Student: The target is a bacterial phosphoribosyl-AMP cyclohydrolase, with this sequence: MKNEKSGQPANWTTEEQPTPKFDANGLIPAIVQDAVTQDVLTLAYMNAESLAKTLASGETWFFSRSRQELWHKGATSGNTQKVVEIRCDCDADALLVLVQPNGPACHTGAQTCFYRTLDNRPTGKPSNWKTVRLENRPTGKPNN

The starting minibinder is: QSISEKESKEMIKEVKKELEKTESENLRRAYIFLIILLKNQDFNLKRYKRFRKILEEYKEKQQ

Modelled complex:
């Protein structure tokens, strides 16, 4: 029997929430996804402090592995990301952070950081990796 | 340095008092996260003080 608590923000209770598992370096990977378009925007890392800032501010904060410091996404550019929801994966060793972005997610100016294909093909072009089962659904599309 | 289980329980008690006073949903989520960390991970006083400073900064911004 499903029991939902009314009036509480998100699923952040002390006894019913998974505990995020940080790795040996104190980091957890965070997949950032546009809450509306569902585009995967970036993969970044958080430590416990950046996650605390993310929760408290309502905007994404990450930990830069290269610079070894916290950083507020969009602090200089204005391209901040307003947090809508944060989920853990089943093992709680990765986060999915659903956001409303204020502008491009990538510092290159792109809407997502995932715009270069590994085989140097334009995005959206079919490859031999795609299978019929991935597109095997009833459709009203004309075949002509 | 690591904190004792007794110190951890005292810190949780203090954080829960702050949580009771907190109306901002964002700050409430952050306080709950701190309680979860204190219950389930090794913690040290330096890290605890840093977290409390973070939450206090955002508390001041909310006012």
């Amino acid at each position: 029997m499903k029991n939902e608590k009314s009036g509480q923000p998100a699923n952040w209770t002390t006894e019913e929430q998974p505990t995020p598992k940080f790795d040996a370096n104190g980091l957890i990977p965070a997949i950032v996804q546009d809450a509306v378009t569902q585009d995967v925007l970036t993969l970044a890392y958080m430590n416990a402090e950046s996650l605390a800032k993310t929760l408290a501010s309502g905007e994404t904060w990450f930990f830069s592995r290269s610079r070894q410091e916290l950083w507020h996404k969009g602090a200089t550019s204005g391209n901040t990301q307003k947090v809508v929801e944060i989920r853990c994966d089943c093992d709680a060793d990765a986060l999915l952070v659903l956001v409303q972005p204020n502008g491009p997610a990538c510092h290159t100016g792109a809407q997502t950081c995932f715009y270069r294909t590994l085989d140097n093909r334009p995005t959206g072009k079919p490859s031999n990796w795609k299978t019929v089962r991935l597109e095997n659904r009833p459709t009203g599309k004309p075949n002509n | 340095q690591s904190i004792s289980e007794k110190e951890s329980k005292e810190m949780i008690k203090e954080v829960k008092k702050e949580l009771e006073k907190t109306e901002s949903e964002n700050l409430r989520r952050a306080y709950i996260f701190l309680i979860i960390l204190l219950k389930n991970q090794d913690f040290n006083l330096k890290r605890y003080k840093r977290f409390r400073k973070i939450l206090e900064e955002y508390k001041e911004k909310q006012q």

Tutor: All the structures and binding outcomes here come from computer prediction, and none is measured.

Student: If the binder carries I32→A, does its predicted binding get stronger?

Tutor: No, it stays about the same, so the starting design remains the running best. On the binder's second helix, I32 rests against target T14, while alanine meets target W12 and T13 instead. The new contacts may offset the lost one.

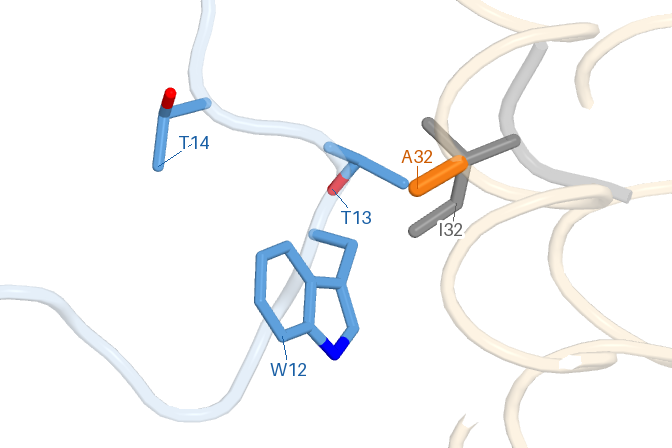
I32→A near target W12, T13 and T14, with the old side chain gray, the new one orange and target residues blue. Only one of the repeated predictions is pictured each time, with dashes for its possible hydrogen bonds; the description keeps to bonds found in a majority of the models.

Student: Do R29→W, I35→Y and R50→K render the binder less effective?

Tutor: Yes, less effective in the prediction, with no reliable placement on the target. Originally, binder R29 grazes target L55, I35 leans on target T14, and R50 forms a salt bridge with target E49. The new aromatic rings may be hard to accommodate, but no substitution can be singled out.

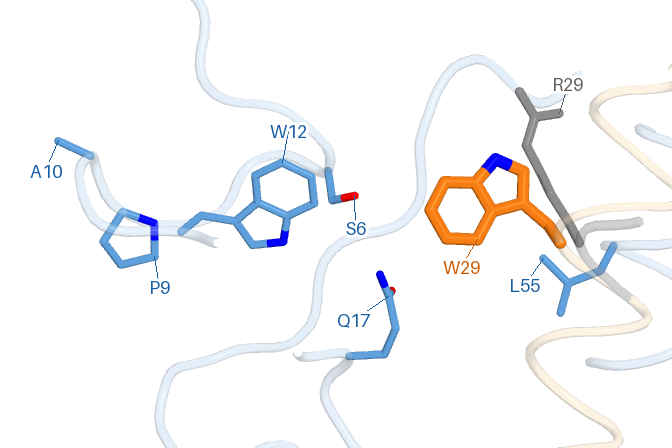
R29→W with target W12, Q17 and L55.

Student: Should K39→E go into the affinity-maturation round?

Tutor: Not by itself; it seems to undermine predicted binding severely, leaving no dependable pose. Binder K39 only brushes target T14 and E15. Placing an acid near E15 could be unfavorable, though such faint contacts hardly explain so large a loss.

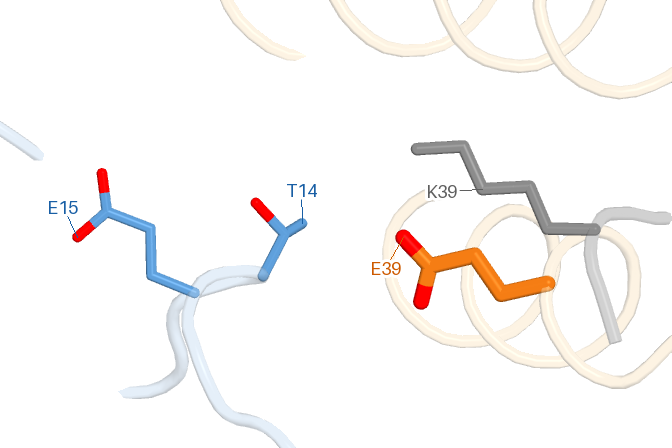
K39→E beside target T14 and E15.

Student: Do I32→L, K39→E and F51→L together strengthen the binder's hold?

Tutor: Yes, predicted binding strengthens greatly, and this candidate becomes the running best. Binder L32 sits against target W12 rather than T14, while E39 now contacts and hydrogen-bonds to T14. On the third helix, position 51 trades target A52 for A48 and E49, and binder Y58 picks up target K53. Since K39→E alone does badly, its effect appears to depend on the accompanying leucines.

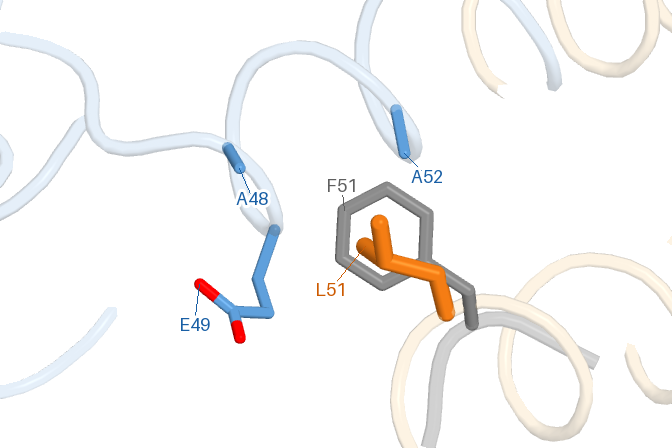
F51→L with target A48, E49 and A52.

Student: If the binder carries F33→N, L55→F and E57→T, is it expected to bind more strongly?

Tutor: No, far more weakly, with no trustworthy pose. Binder L55 and E57 are marginal at the interface, but F33 nestles among target P20, F22, A48, L51, A52 and L55. A small polar asparagine would fill that hydrophobic patch poorly, making it the likeliest cause, though it isn't isolated.

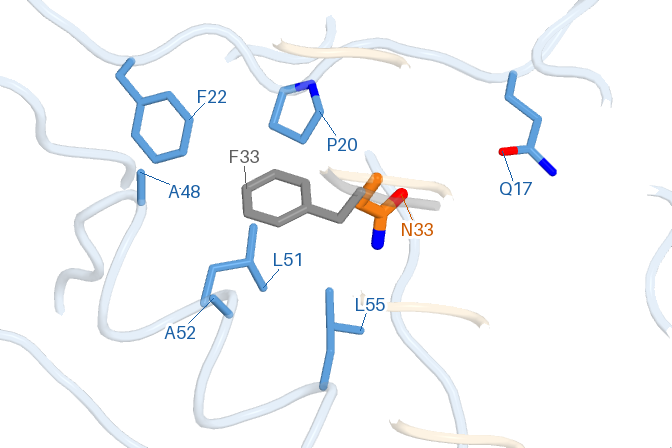
F33→N laid onto the earlier design's pose, amid target P20, F22, A48, L51, A52 and L55.

Student: Does R28→K render the binder less effective?

Tutor: No, it is predicted to be more effective, and joins the running best. Binder R28 has no lasting contact, whereas lysine lies against target W12. Its flexible hydrocarbon stem plausibly suits the broad tryptophan ring while keeping the positive charge.

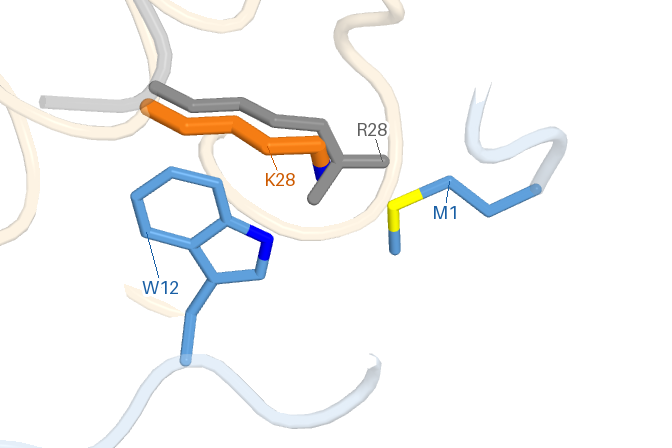
R28→K near target M1 and W12.

Student: Should A30→W, L51→K and Y58→E go into the next round?

Tutor: No; they seem to undermine modelled binding badly, and the placement becomes uncertain. In the running best, binder A30 tucks against target L55 and A56, binder L51 meets target A48 and E49, and Y58 covers target K53, A56 and S57. Tryptophan may crowd the first site, while charged residues may suit the other two less well.

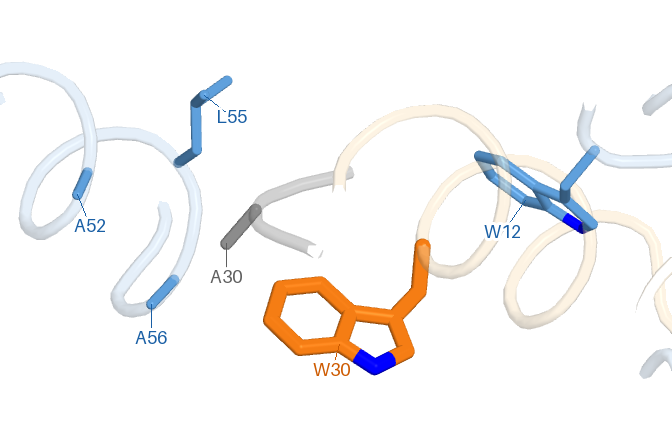
A30→W laid onto the earlier design's pose, near target A52, L55 and A56.

Student: Does I54→H strengthen how the binder holds on?

Tutor: No, predicted binding gets much weaker, and no convincing pose emerges. Binder I54 lies against target E49 and K53, both charged residues with hydrocarbon stems. A branched nonpolar side chain probably fits those stems better than a flat, polar ring.

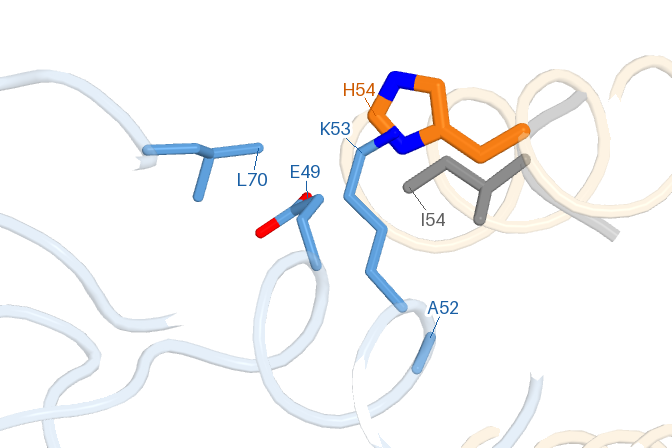
I54→H laid onto the earlier design's pose, beside target E49, A52 and K53.

Student: With E25→D, D42→M and R47→M, would predicted binding get stronger?

Tutor: No, it would weaken sharply, leaving the pose in doubt. Binder E25 rests on target W12, loop residue D42 skims target T19, and R47 contacts target A48. Aspartate has less reach, and the methionines remove charges, but these effects can't be separated.

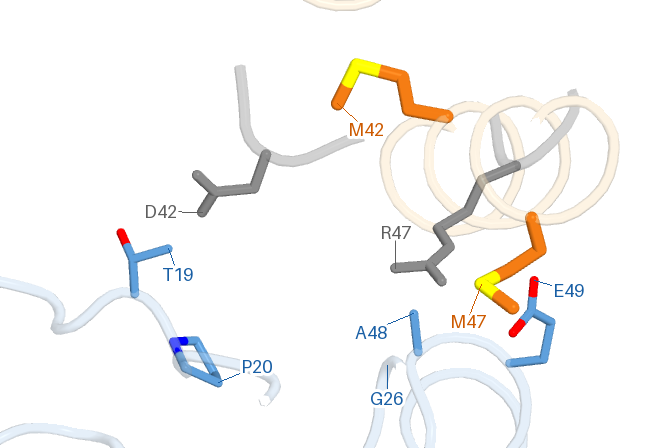
R47→M and D42→M laid onto the earlier design's pose, near target T19, P20, A48 and E49.

Student: Do L19→A, E23→K and I35→E make the binder less effective?

Tutor: Yes, the prediction is less favorable. Binder position 19, on the first helix, loses target W12, and position 35 loses target T14; position 23 has no stable contact either way. Binder E25, K28 and L32 also come away from W12, suggesting that the contacts around this tryptophan depend on one another.

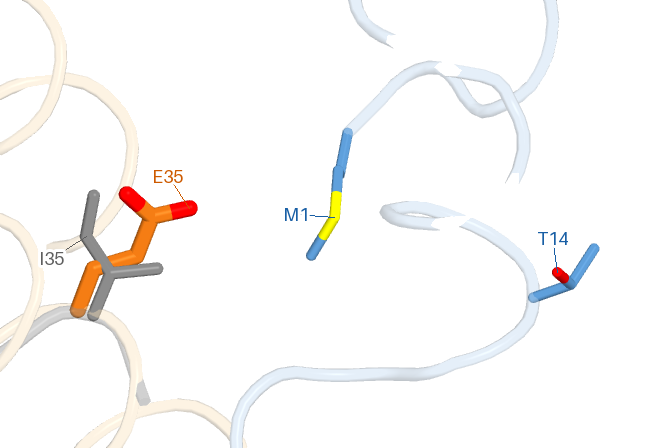
I35→E with target M1 and T14.

Student: Should E23→T, R47→Y and L51→F go into affinity maturation?

Tutor: No; predicted binding suffers heavily, with no credible placement. Binder E23 is off the interface, but R47 and L51 both meet target A48, and L51 also meets E49. Two rings might crowd that spot, although the starting design does accommodate F51.

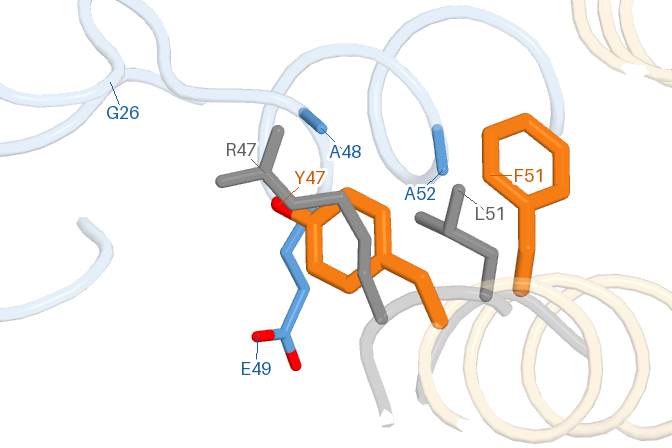
L51→F and R47→Y near target A48, E49 and A52.

Student: Do K28→D, R29→Y and E57→Q strengthen the hold?

Tutor: No, computed binding gets far weaker and the binder shifts. K28 and R29 both lie on target W12, whereas D28 loses steady contact and Y29 merely grazes target L55. Binder position 57 still just brushes target K53. Binder E25, L32 and I35 also lose target W12, T13 and T14, respectively. Long, flexible side chains seem better suited to the tryptophan.

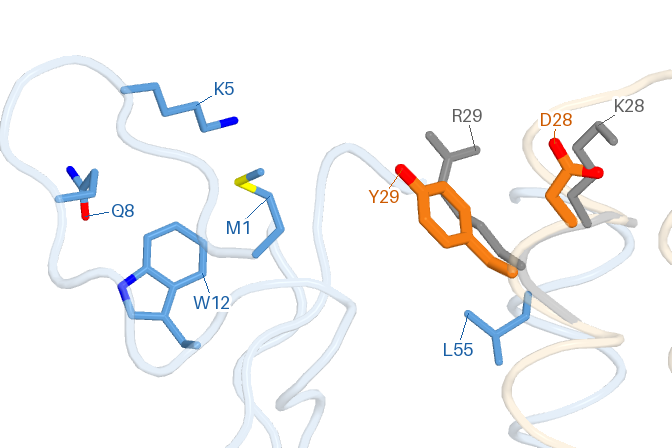
R29→Y and K28→D with target W12 and L55.

Student: If the binder carries R29→K, D42→L and R47→M, does predicted binding improve?

Tutor: No, it drops steeply, and the pose is unreliable. These substitutions alter binder R29 on target W12, D42 near target T19, and R47 on target A48. Both candidates that make positions 42 and 47 hydrophobic fare badly, hinting that charge matters at one or both.

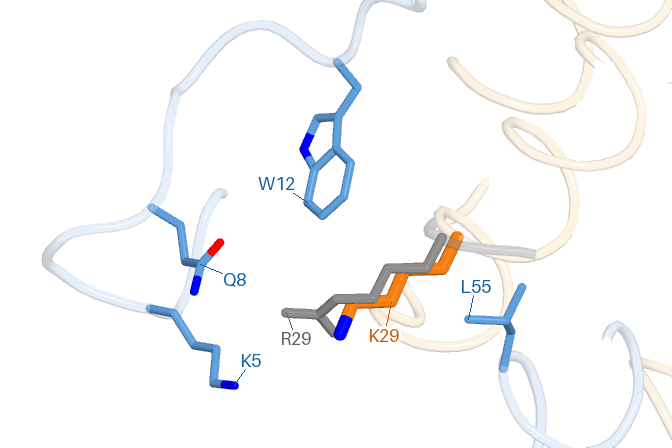
R29→K laid onto the earlier design's pose, near target W12 and L55.

Student: Do E20→V, L27→Q and Y58→P render the binder less effective?

Tutor: Yes, much less effective in the model. Binder position 20 stays off the interface and 27 still skims target A56, but proline gives up Y58's contacts with target K53, A56 and S57, and may disrupt the third helix. Binder E57 gains a salt bridge to K53, yet E25 and K28 lose target W12, and L32 loses target T13.

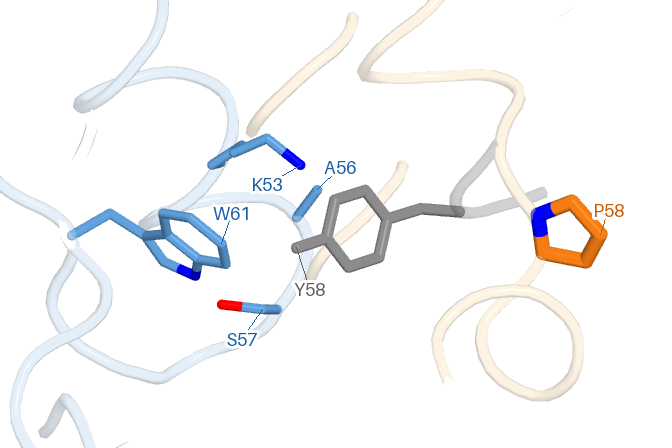
Y58→P with target K53, A56, S57 and W61.

Student: Should E25→W, L51→N and Y58→H be carried into maturation?

Tutor: No; they seem very damaging to predicted binding, and no firm pose remains. Binder E25, which touches target W12, becomes much bulkier. Binder L51 and Y58, which lie along the target helix running from A48 to S57, become more polar and probably cover it less well. Each one's share is unclear.

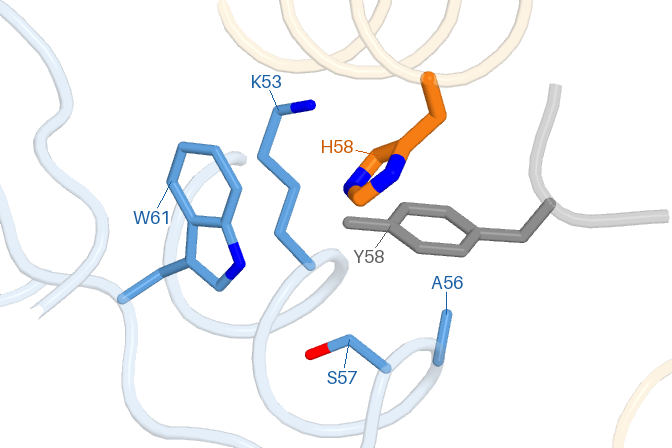
Y58→H laid onto the earlier design's pose, beside target K53, A56 and S57.

Student: Do E20→N, E23→W and N26→L strengthen the binder's grip?

Tutor: No, the predicted grip is far weaker, with no assured placement. Of these binder residues, only N26 steadily touches the target, at A56. It lies near the start of the second helix, so local structure might be disturbed, but the contacts don't settle the cause.

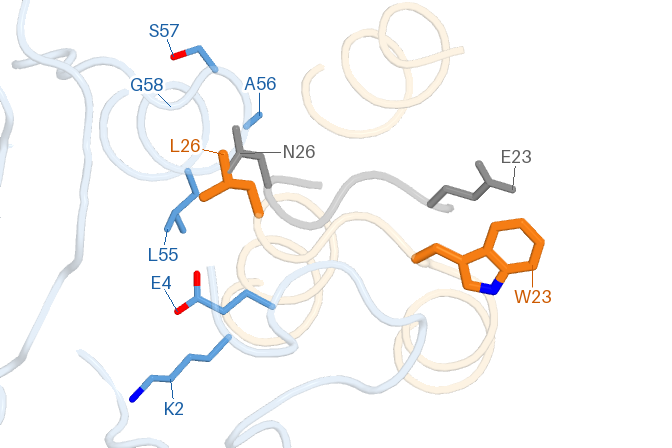
N26→L and E23→W with target L55, A56, S57 and G58.

Student: With E23→S, A30→G and L32→P, is binding expected to get stronger?

Tutor: No, much weaker, and the binder can't be placed reliably. Binder E23 has no lasting contact, but A30 meets target L55 and A56, and L32 spans target W12, T13 and T14. Glycine and proline both tend to destabilize helices, so the second helix itself may suffer.

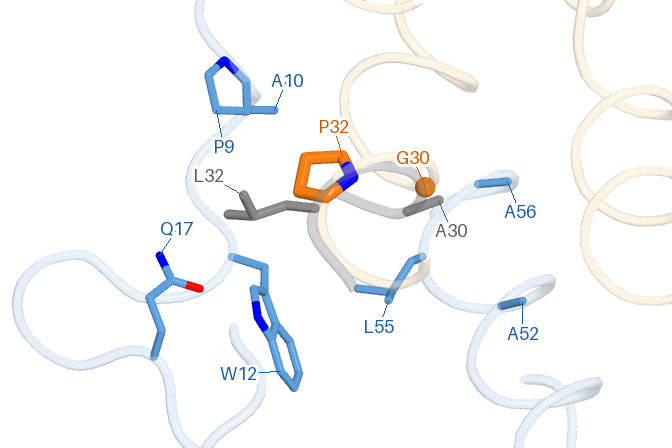
L32→P and A30→G near target W12, Q17, L55 and A56.

Student: Do K16→R, F43→I and Q62→L render the binder less effective?

Tutor: No, predicted binding improves, making this the running best. Binder K16 has no steady contact, but arginine hydrogen-bonds to the backbone of target W12. Binder position 43 stays off the interface, and 62 loses a faint touch on target A56. Binder L32 also gains target Q17, and R47 forms a salt bridge with target E49. Arginine's longer reach is a plausible contributor, though no candidate isolates it.

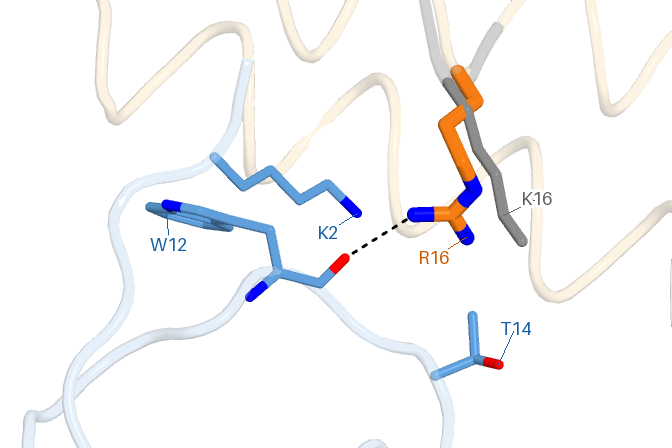
K16→R with target K2, W12 and T14.

Student: Which design comes out best overall?

Tutor: That last candidate, carrying K16→R, R28→K, I32→L, K39→E, F43→I, F51→L and Q62→L. It has a confidently modelled interface and is predicted to bind far better than the start: QSISEKESKEMIKEVRKELEKTESENLKRAYLFLIILLENQDINLKRYKRLRKILEEYKEKLQ

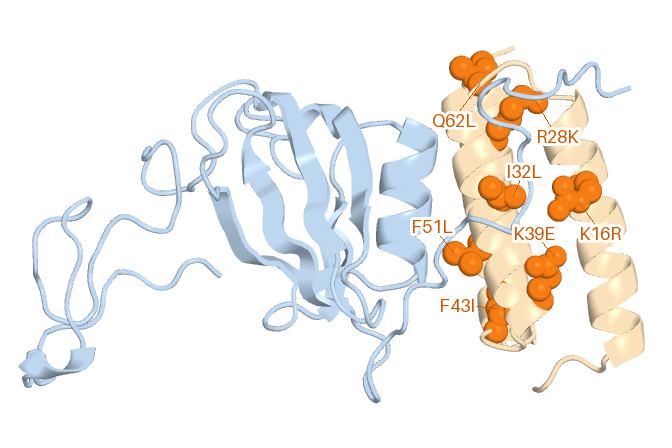
The whole final complex, with the target pale blue, the binder pale orange and side chains that differ from the start as orange spheres.

Student: So what does this target want from a binder?

Tutor: The predictions favor gripping both the target's W12-to-F22 loop and its A48-to-S57 helix, with aromatic binder F33 filling the hydrophobic patch between them.

On the loop, they favor surrounding target W12 with binder leucines at 19 and 32 and long side chains at E25, K28 and R29, while R16 hydrogen-bonds to its backbone. Binder I35 and I36 supply nonpolar contact at target T14, and E39 and N40 hydrogen-bond to target T14 and T19. E39 is favored only alongside the substitutions at 32 and 51.

Along the helix, they favor a small residue at binder 30, aliphatic ones at 51 and 54, tyrosine at 58, and arginines at 47 and 50 to pair with target E49.

They disfavor polar replacements at binder 33, 35, 51 and 54, losing Y58, shortening the side chains around target W12, bulky rings at 29 or 30, and helix breakers. Most of those warnings rest on combined substitutions; only I54→H and K39→E are predicted to harm binding when tried alone.